# Designing a Minibinder for a PadR-like Regulator

The target is a PadR-like family transcriptional regulator from Ktedonobacterales.

Target sequence: MLADMLILAALLSRPMHGYEIKKTYDQTLGGLVTLHHNQLYPALRRFEEMGVVRREAIEQQGKPDRHIYHLTDHGLSELREMLRDFPHAIARNDMDFYVRFALFGFLEPEDRVKILQTRIQALQSLVLEKGRYQKYLDSPIVGKIQPYVEKLNAFNDQRIRAELEWLARMIEQVQFP

Starting binder sequence: MSEKLKDAIAKLQQIEKLSEETVEDYAASKASGTGAFTEEEALETLSLAPDHAIEVIKDYLNN

In silico complex, binder last:
């Protein structure tokens, strides 16, 4: 799950309380994703039950207890498995790719290349499917919306082709640490 | 306004925003009845805002 990877990734740098995990998460990818506390805390409780995260309680006089979350060795292993697990079914999702790419420093070079190749194949397949599917759309309602769908499709094709060119260049670069 | 002061103000505004989000997230959790974000968790989160604000001011004064 995307949120799970980002929460665990925040803890790679140091133990944090939930306030700092959310702040780190919200700053990742230039603020394109946000995490609400009511998503964060159920995930942290689940991670603690799984032994992925360890919660440390720090008692304070006259203040609520502070809870600091630590990524465990098991949790680091689980995070690496999540990053490596990049099947074709999710490879078209931009955020699933971008989060993994940002964390390539925690993966071996061969895993980085596999992820890039899977992404390339998924984007190539997407371009082929979109072209064929658009050819068969013909209805009176389409006449009102088609000019704007066409503009959006042209923009998306431009994005995908630019990303494919970038990915081809990245294959060479990610083989080094 | 100096760049140093602008930076401190932006950090204080971020702390305020996070406190507002804490209250909103707790209200949503309470309304849904899910217990996703508990009162204890919300109180802890809100209690940290003054400490963070003090650190922003200390950093401003020491740099």
């Amino acid at each position: 799950m995307l949120a799970d990877m980002l929460i665990l990734a925040a803890l790679l740098s140091r133990p944090m309380h939930g306030y700092e995990i959310k702040k780190t998460y919200d700053q990742t990818l230039g603020g394109l994703v946000t995490l609400h506390h009511n998503q964060l805390y159920p995930a942290l409780r689940r991670f603690e039950e799984m032994g992925v995260v360890r919660r440390e309680a720090i008692e304070q006089q006259g203040k609520p207890d502070r809870h600091i979350y630590h990524l465990t060795d098991h949790g680091l292993s689980e995070l690496r498995e999540m990053l490596r697990d990049f099947p074709h079914a999710i490879a078209r999702n931009d955020m699933d790719f971008y989060v993994r790419f940002a964390l390539f420093g925690f993966l071996e070079p061969e895993d980085r290349v596999k992820i890039l190749q899977t992404r390339i194949q998924a984007l190539q397949s997407l371009v082929l499917e979109k072209g064929r599917y658009q050819k068969y759309l013909d209805s009176p309602i389409v006449g009102k919306i088609q000019p704007y769908v066409e503009k959006l499709n042209a923009f998306n094709d431009q994005r995908i082709r630019a990303e494919l060119e970038w990915l081809a260049r990245m294959i060479e670069q990610v083989q080094f640490p | 306004m100096s760049e140093k002061l602008k930076d401190a103000i932006a950090k204080l505004q971020q702390i305020e925003k996070l406190s507002e989000e804490t209250v909103e997230d707790y209200a949503a959790s309470k309304a849904s009845g899910t217990g996703a974000f508990t009162e204890e968790e919300a109180l802890e989160t809100l209690s940290l805002a003054p400490d963070h604000a003090i650190e922003v001011i200390k950093d401003y004064l020491n740099n």

Every structure and binding effect here is a computational prediction, not a measurement.

## Variant 1

Problem: Tell me whether F37L with E44D leaves predicted binding better or worse than in the starting design.

Solution: Worse. Binder F37 originally rests against target H37, N38 and Y41, while binder E44 hydrogen-bonds to the side chain and backbone of target H67. The smaller replacements may fall short of these partners, but the variant cannot be placed reliably, so that is conjecture. The starting design remains the parent sequence.

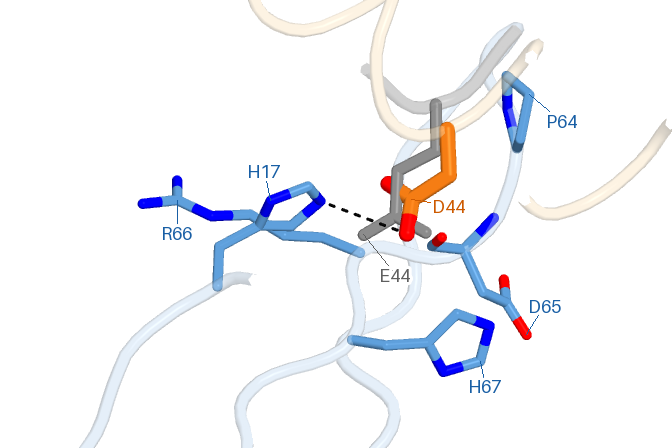
E44D near target R66 and H67, with the old side chain gray, the new one orange and target residues blue. Each close-up shows one of several predicted models, with close polar atoms joined by dashes; the description keeps to bonds found in a majority of the models.

## Variant 2

Problem: If D25G and A36D are made, does predicted binding suffer?

Solution: Yes, it suffers. Glycine gives up the hydrogen bonds from binder D25 to target H36 and H37, offering only a backbone bond to target N38, and may also loosen the first helix. In the binder's loop, D36 adds contact with target P42, but the pair is discarded.

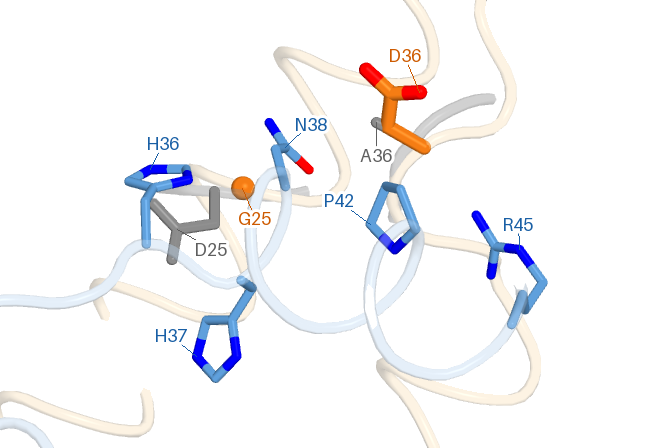
D25G and A36D beside target H36, H37, N38 and P42.

## Variant 3

Problem: In which direction do L18M and A28E push predicted binding?

Solution: Upward. On the first helix, M18 keeps leucine's contacts with target Y19 and K22 and also reaches K23. Binder position 28 only grazes target N38, before and after. Methionine's longer, flexible chain is a plausible explanation, although neither mutation is tested alone. Both enter the parent sequence.

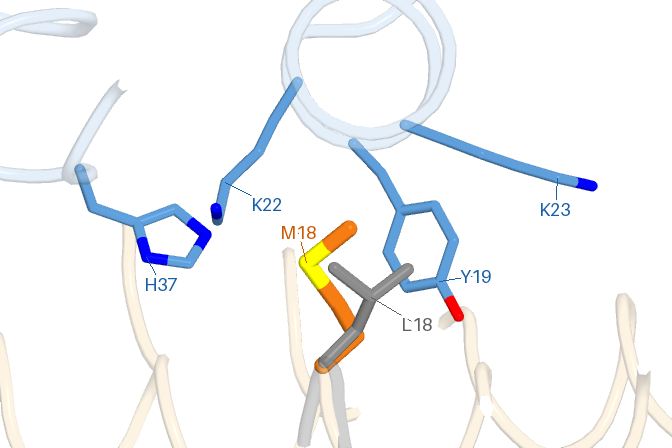
L18M beside target Y19, K22 and K23.

## Variant 4

Problem: Is predicted binding enhanced by the variant carrying F37N and L48F?

Solution: No, it is greatly diminished. Asparagine removes the loop's aromatic contact with target H37 and Y41, while phenylalanine puts a rigid ring where leucine meets target H17, Y19 and R66. No dependable arrangement of the complex emerges to show which matters more.

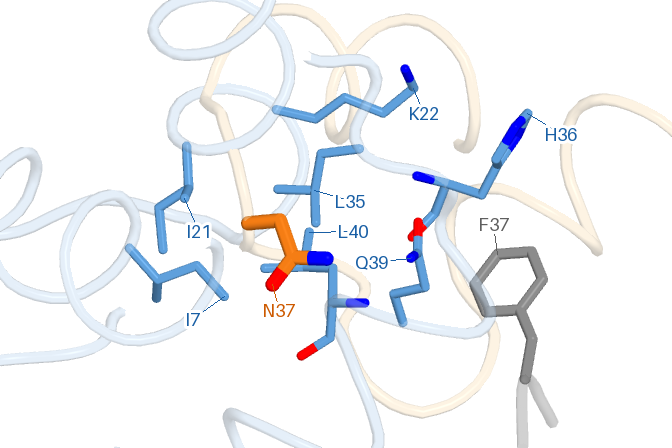
F37N laid onto the earlier design's pose, with target L35, H36, Q39 and L40 among the residues drawn.

## Variant 5

Problem: Tell me whether S47D with L48M is expected to bind better or worse than the parent sequence.

Solution: Better. On the second helix, S47 merely touches target P64. Aspartate keeps that contact and adds salt bridges to target K63 and R66, plus a hydrogen bond to Q60, so an acid appears to suit this basic loop. Binder M48 retains leucine's partners. Both mutations are carried forward.

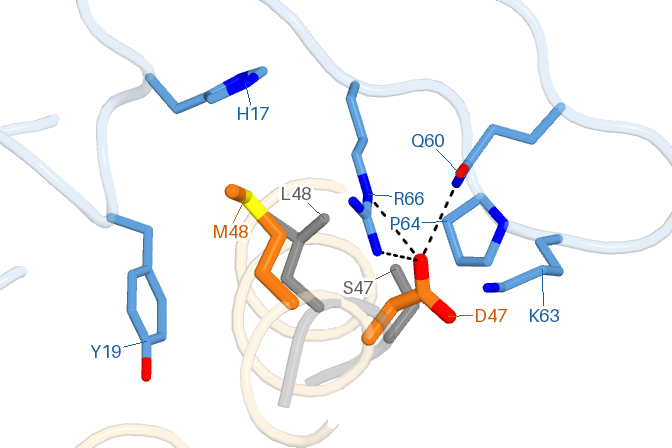
S47D and L48M with target Y19, Q60, K63 and R66.

## Variant 6

Problem: If we make E44D and H52E, does modelled binding suffer?

Solution: Yes, severely. E44D shortens the side chain that hydrogen-bonds to target H67, and H52E replaces a ring lying against target Y19 with a flexible acid. The binder's placement becomes too uncertain for contacts to explain the loss.

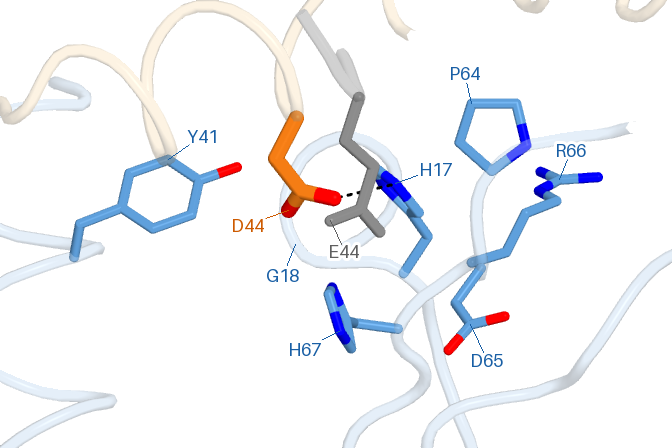
E44D amid target H17, D65, R66 and H67.

## Variant 7

Problem: Which way do P50A and H52D move predicted binding?

Solution: Upward. Like histidine, binder D52 lies against target Y19, but it also hydrogen-bonds to that tyrosine and forms a salt bridge with target K23. Binder position 50 has no lasting target contact either way, though removing proline may steady the second helix. Either could contribute, and both join the parent sequence.

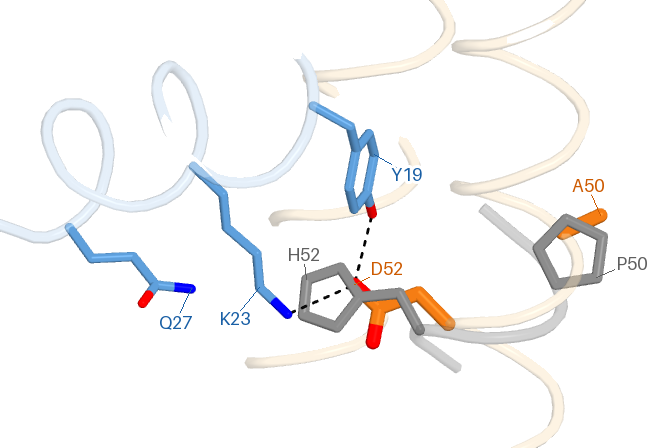
P50A and H52D with target Y19, K23 and Q27.

## Variant 8

Problem: Do E21D and F37W enhance computed binding?

Solution: No, it falls sharply. The shorter acid at binder position 21 loses its salt bridge to target K22 and touches target H37 instead. Tryptophan keeps target Y41 and hydrogen-bonds to N38, but leaves H37. Binder D25 also loses its bond to that histidine's backbone, suggesting a disturbed local fit.

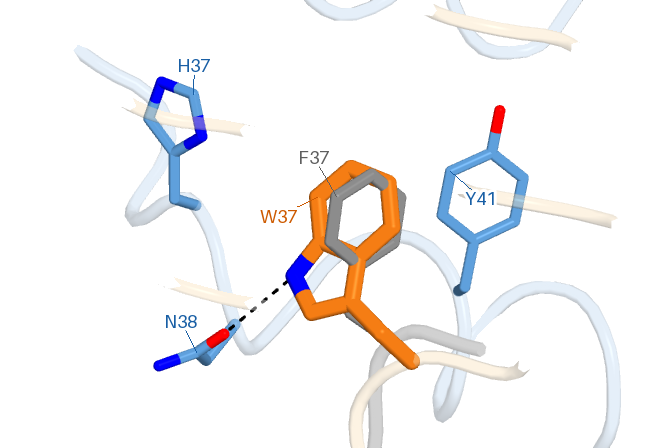
F37W beside target H37, N38 and Y41.

## Variant 9

Problem: Tell me whether F37Y with M48W makes predicted binding better or worse.

Solution: Worse. Both residues keep their old partners, while tyrosine adds target N38 and tryptophan adds contact with target E20 and a hydrogen bond to H17. Binder T45, however, loses its hydrogen bond to target Y41. The bulkier side chains may shift the fit, but the contacts give no clear explanation.

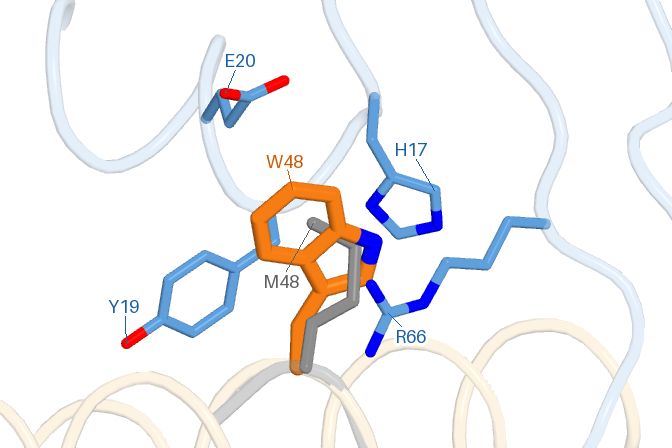
M48W among target H17, Y19, E20 and R66.

## Variant 10

Problem: If M48Y and A49L are introduced, is binding expected to suffer?

Solution: Yes, greatly. Tyrosine keeps methionine's partners and hydrogen-bonds to target E20, while leucine, like alanine, touches target Y19. Elsewhere, binder M18, L43 and T45 lose their respective interactions with target K23, P64 and Y41. Perhaps the added bulk around target Y19 nudges the binder out of position.

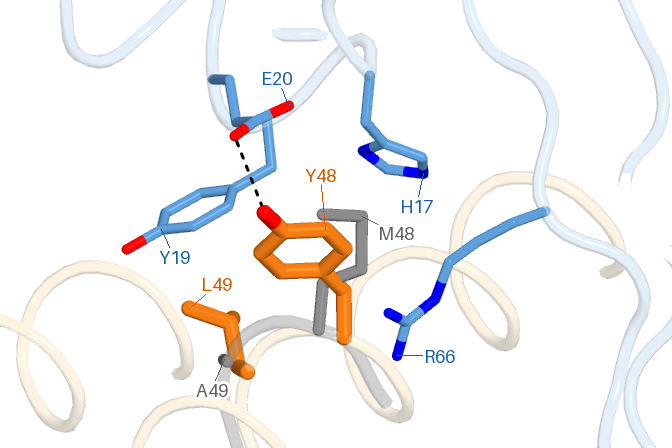
M48Y and A49L near target H17, Y19, E20 and R66.

## Variant 11

Problem: In which direction do F37V and E41Q push modelled binding?

Solution: Far downward. Valine touches target H37 and N38 but misses Y41, which phenylalanine reaches. Neutral glutamine stays against target Y41 but gives up glutamate's salt bridge to target R45. Losing an aromatic contact and a charge pair side by side probably weakens this patch.

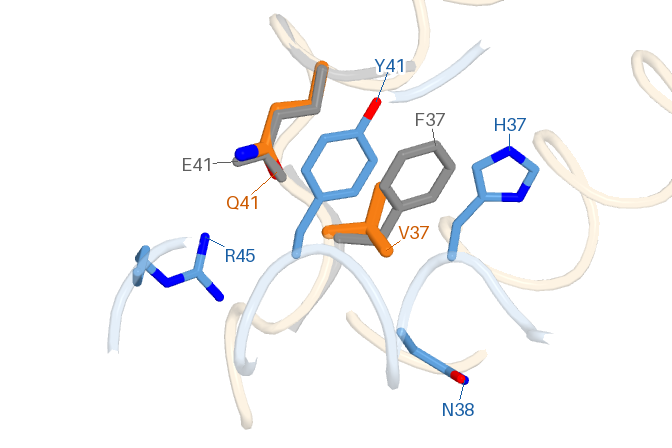
F37V and E41Q with target H37, N38, Y41 and R45.

## Variant 12

Problem: Is predicted binding enhanced by M18E together with E44D?

Solution: No, it is diminished. Binder E18 gains a salt bridge to target K23 at the price of methionine's packing across Y19, K22 and K23. Binder D44 keeps the bond to target H67's backbone, but trades that residue's side chain and target R66 for target H17. The new polar contacts apparently do not repay the losses.

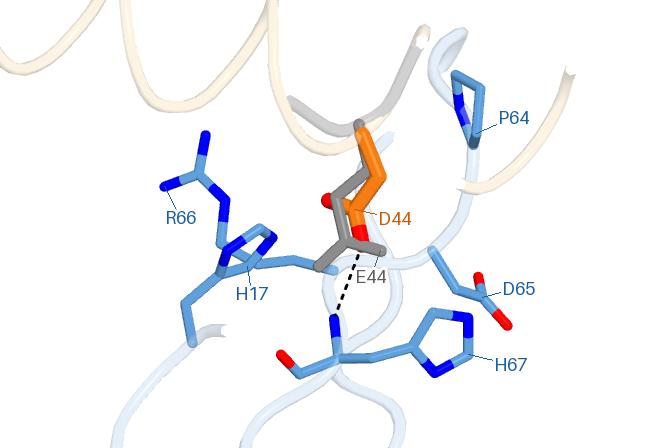
E44D beside target H17, R66 and H67.

## Variant 13

Problem: Tell me whether M48Y with D52E is predicted to bind better or worse than the parent sequence.

Solution: Neither; it looks about equal, so the parent sequence stays. Tyrosine again hydrogen-bonds to target E20. Binder E52 still touches target Y19, but loses the hydrogen bond to it and the salt bridge to target K23. Gains and losses may cancel. Since both residues are tolerated here, suspicion in variants 6 and 10 shifts toward E44D and A49L, without proof.

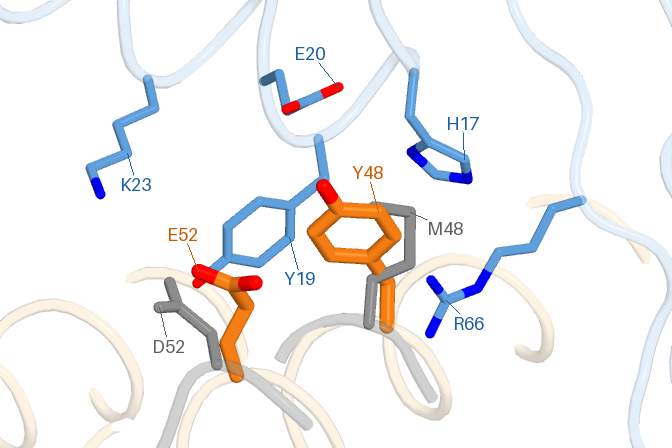
M48Y and D52E near target Y19, E20 and K23.

## Variant 14

Problem: With E44M and M48Q in place, does computed binding suffer?

Solution: Yes, it does. Binder M44 lies against target D65 and H67 but cannot reproduce glutamate's hydrogen bonds. Binder Q48 gains a hydrogen bond to target H17. Both positions lose contact with target R66, and binder D47 loses its salt bridge there, which may compound the cost.

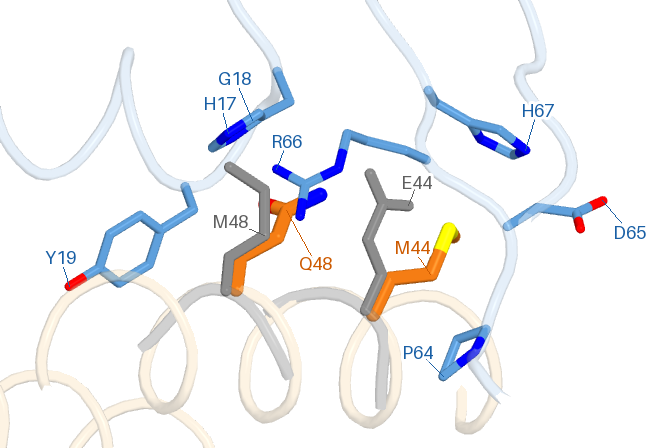
E44M and M48Q with target H17, D65, R66 and H67.

## Variant 15

Problem: Where do E44R and D47G send predicted binding?

Solution: Downward. Arginine still hydrogen-bonds to the side chain of target H67, but its backbone partner switches from H67 to D65. Glycine surrenders aspartate's hold on target Q60, K63, P64 and R66. Removing two acids and adding a positive charge probably suits this basic region poorly.

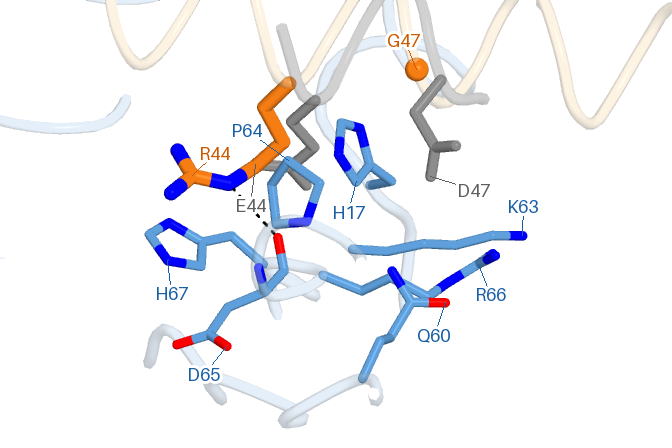
E44R and D47G near target Q60, K63, D65, R66 and H67.

## Variant 16

Problem: Does the variant with D25F and D52T enhance predicted binding?

Solution: No, it is much diminished. Phenylalanine rests on target H36 and H37 but lacks aspartate's hydrogen bonds to H37. Threonine scarcely reaches target Y19 and K23, both engaged by binder D52. A new hydrogen bond from binder T22 to target H37 seems too little compensation.

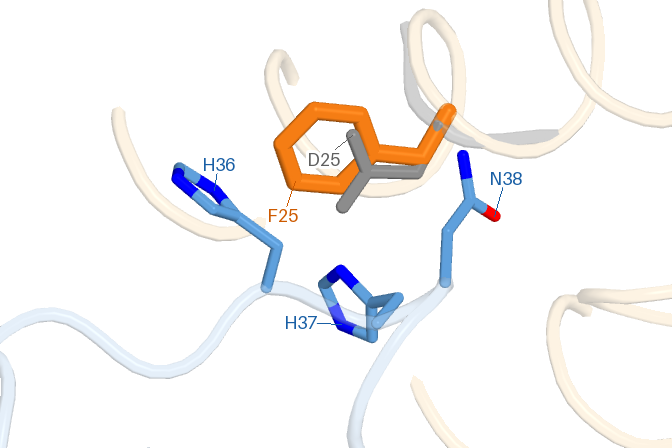
D25F beside target H36, H37 and N38.

## What the target wants

The best design is variant 7, which carries L18M, A28E, S47D, L48M, P50A and H52D and is predicted to bind far better than the start, with a confidently modelled interface.

Final binder sequence: MSEKLKDAIAKLQQIEKMSEETVEDYAESKASGTGAFTEEEALETLDMAADDAIEVIKDYLNN

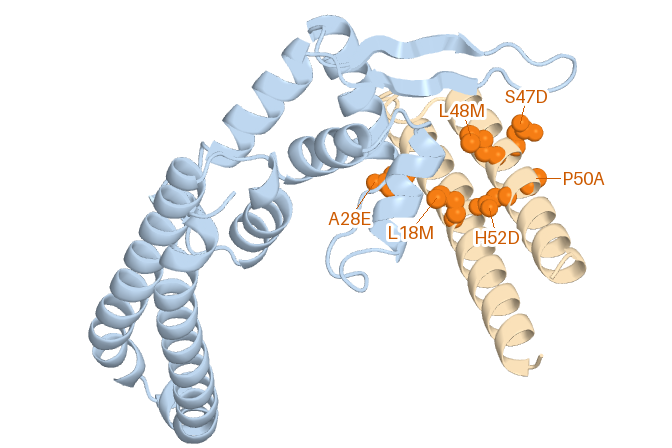
The whole final complex, with the target pale blue, the binder pale orange and side chains that differ from the start as orange spheres.

The predictions favor well-placed acids on the binder: D47 and D51 facing target K63 and R66, E21 facing target K22, and E41 facing target R45. Binder D25 and E44 each hydrogen-bond to both the side chain and backbone of a target histidine, H37 and H67 respectively. Binder D52 engages target Y19 and K23, although glutamate is tolerated there alongside binder Y48.

For packing, they favor flexible M18 and M48 and small A49 around target Y19, with phenylalanine at binder position 37 against target H37 and Y41. Alanine at binder position 50 may support the helix.

They disfavor stripping away the interface acids or enlarging binder positions 48 and 49 together, and every variant replacing binder F37, E44 or D25 fares worse. Because the mutations come in pairs, each single-position preference remains an inference.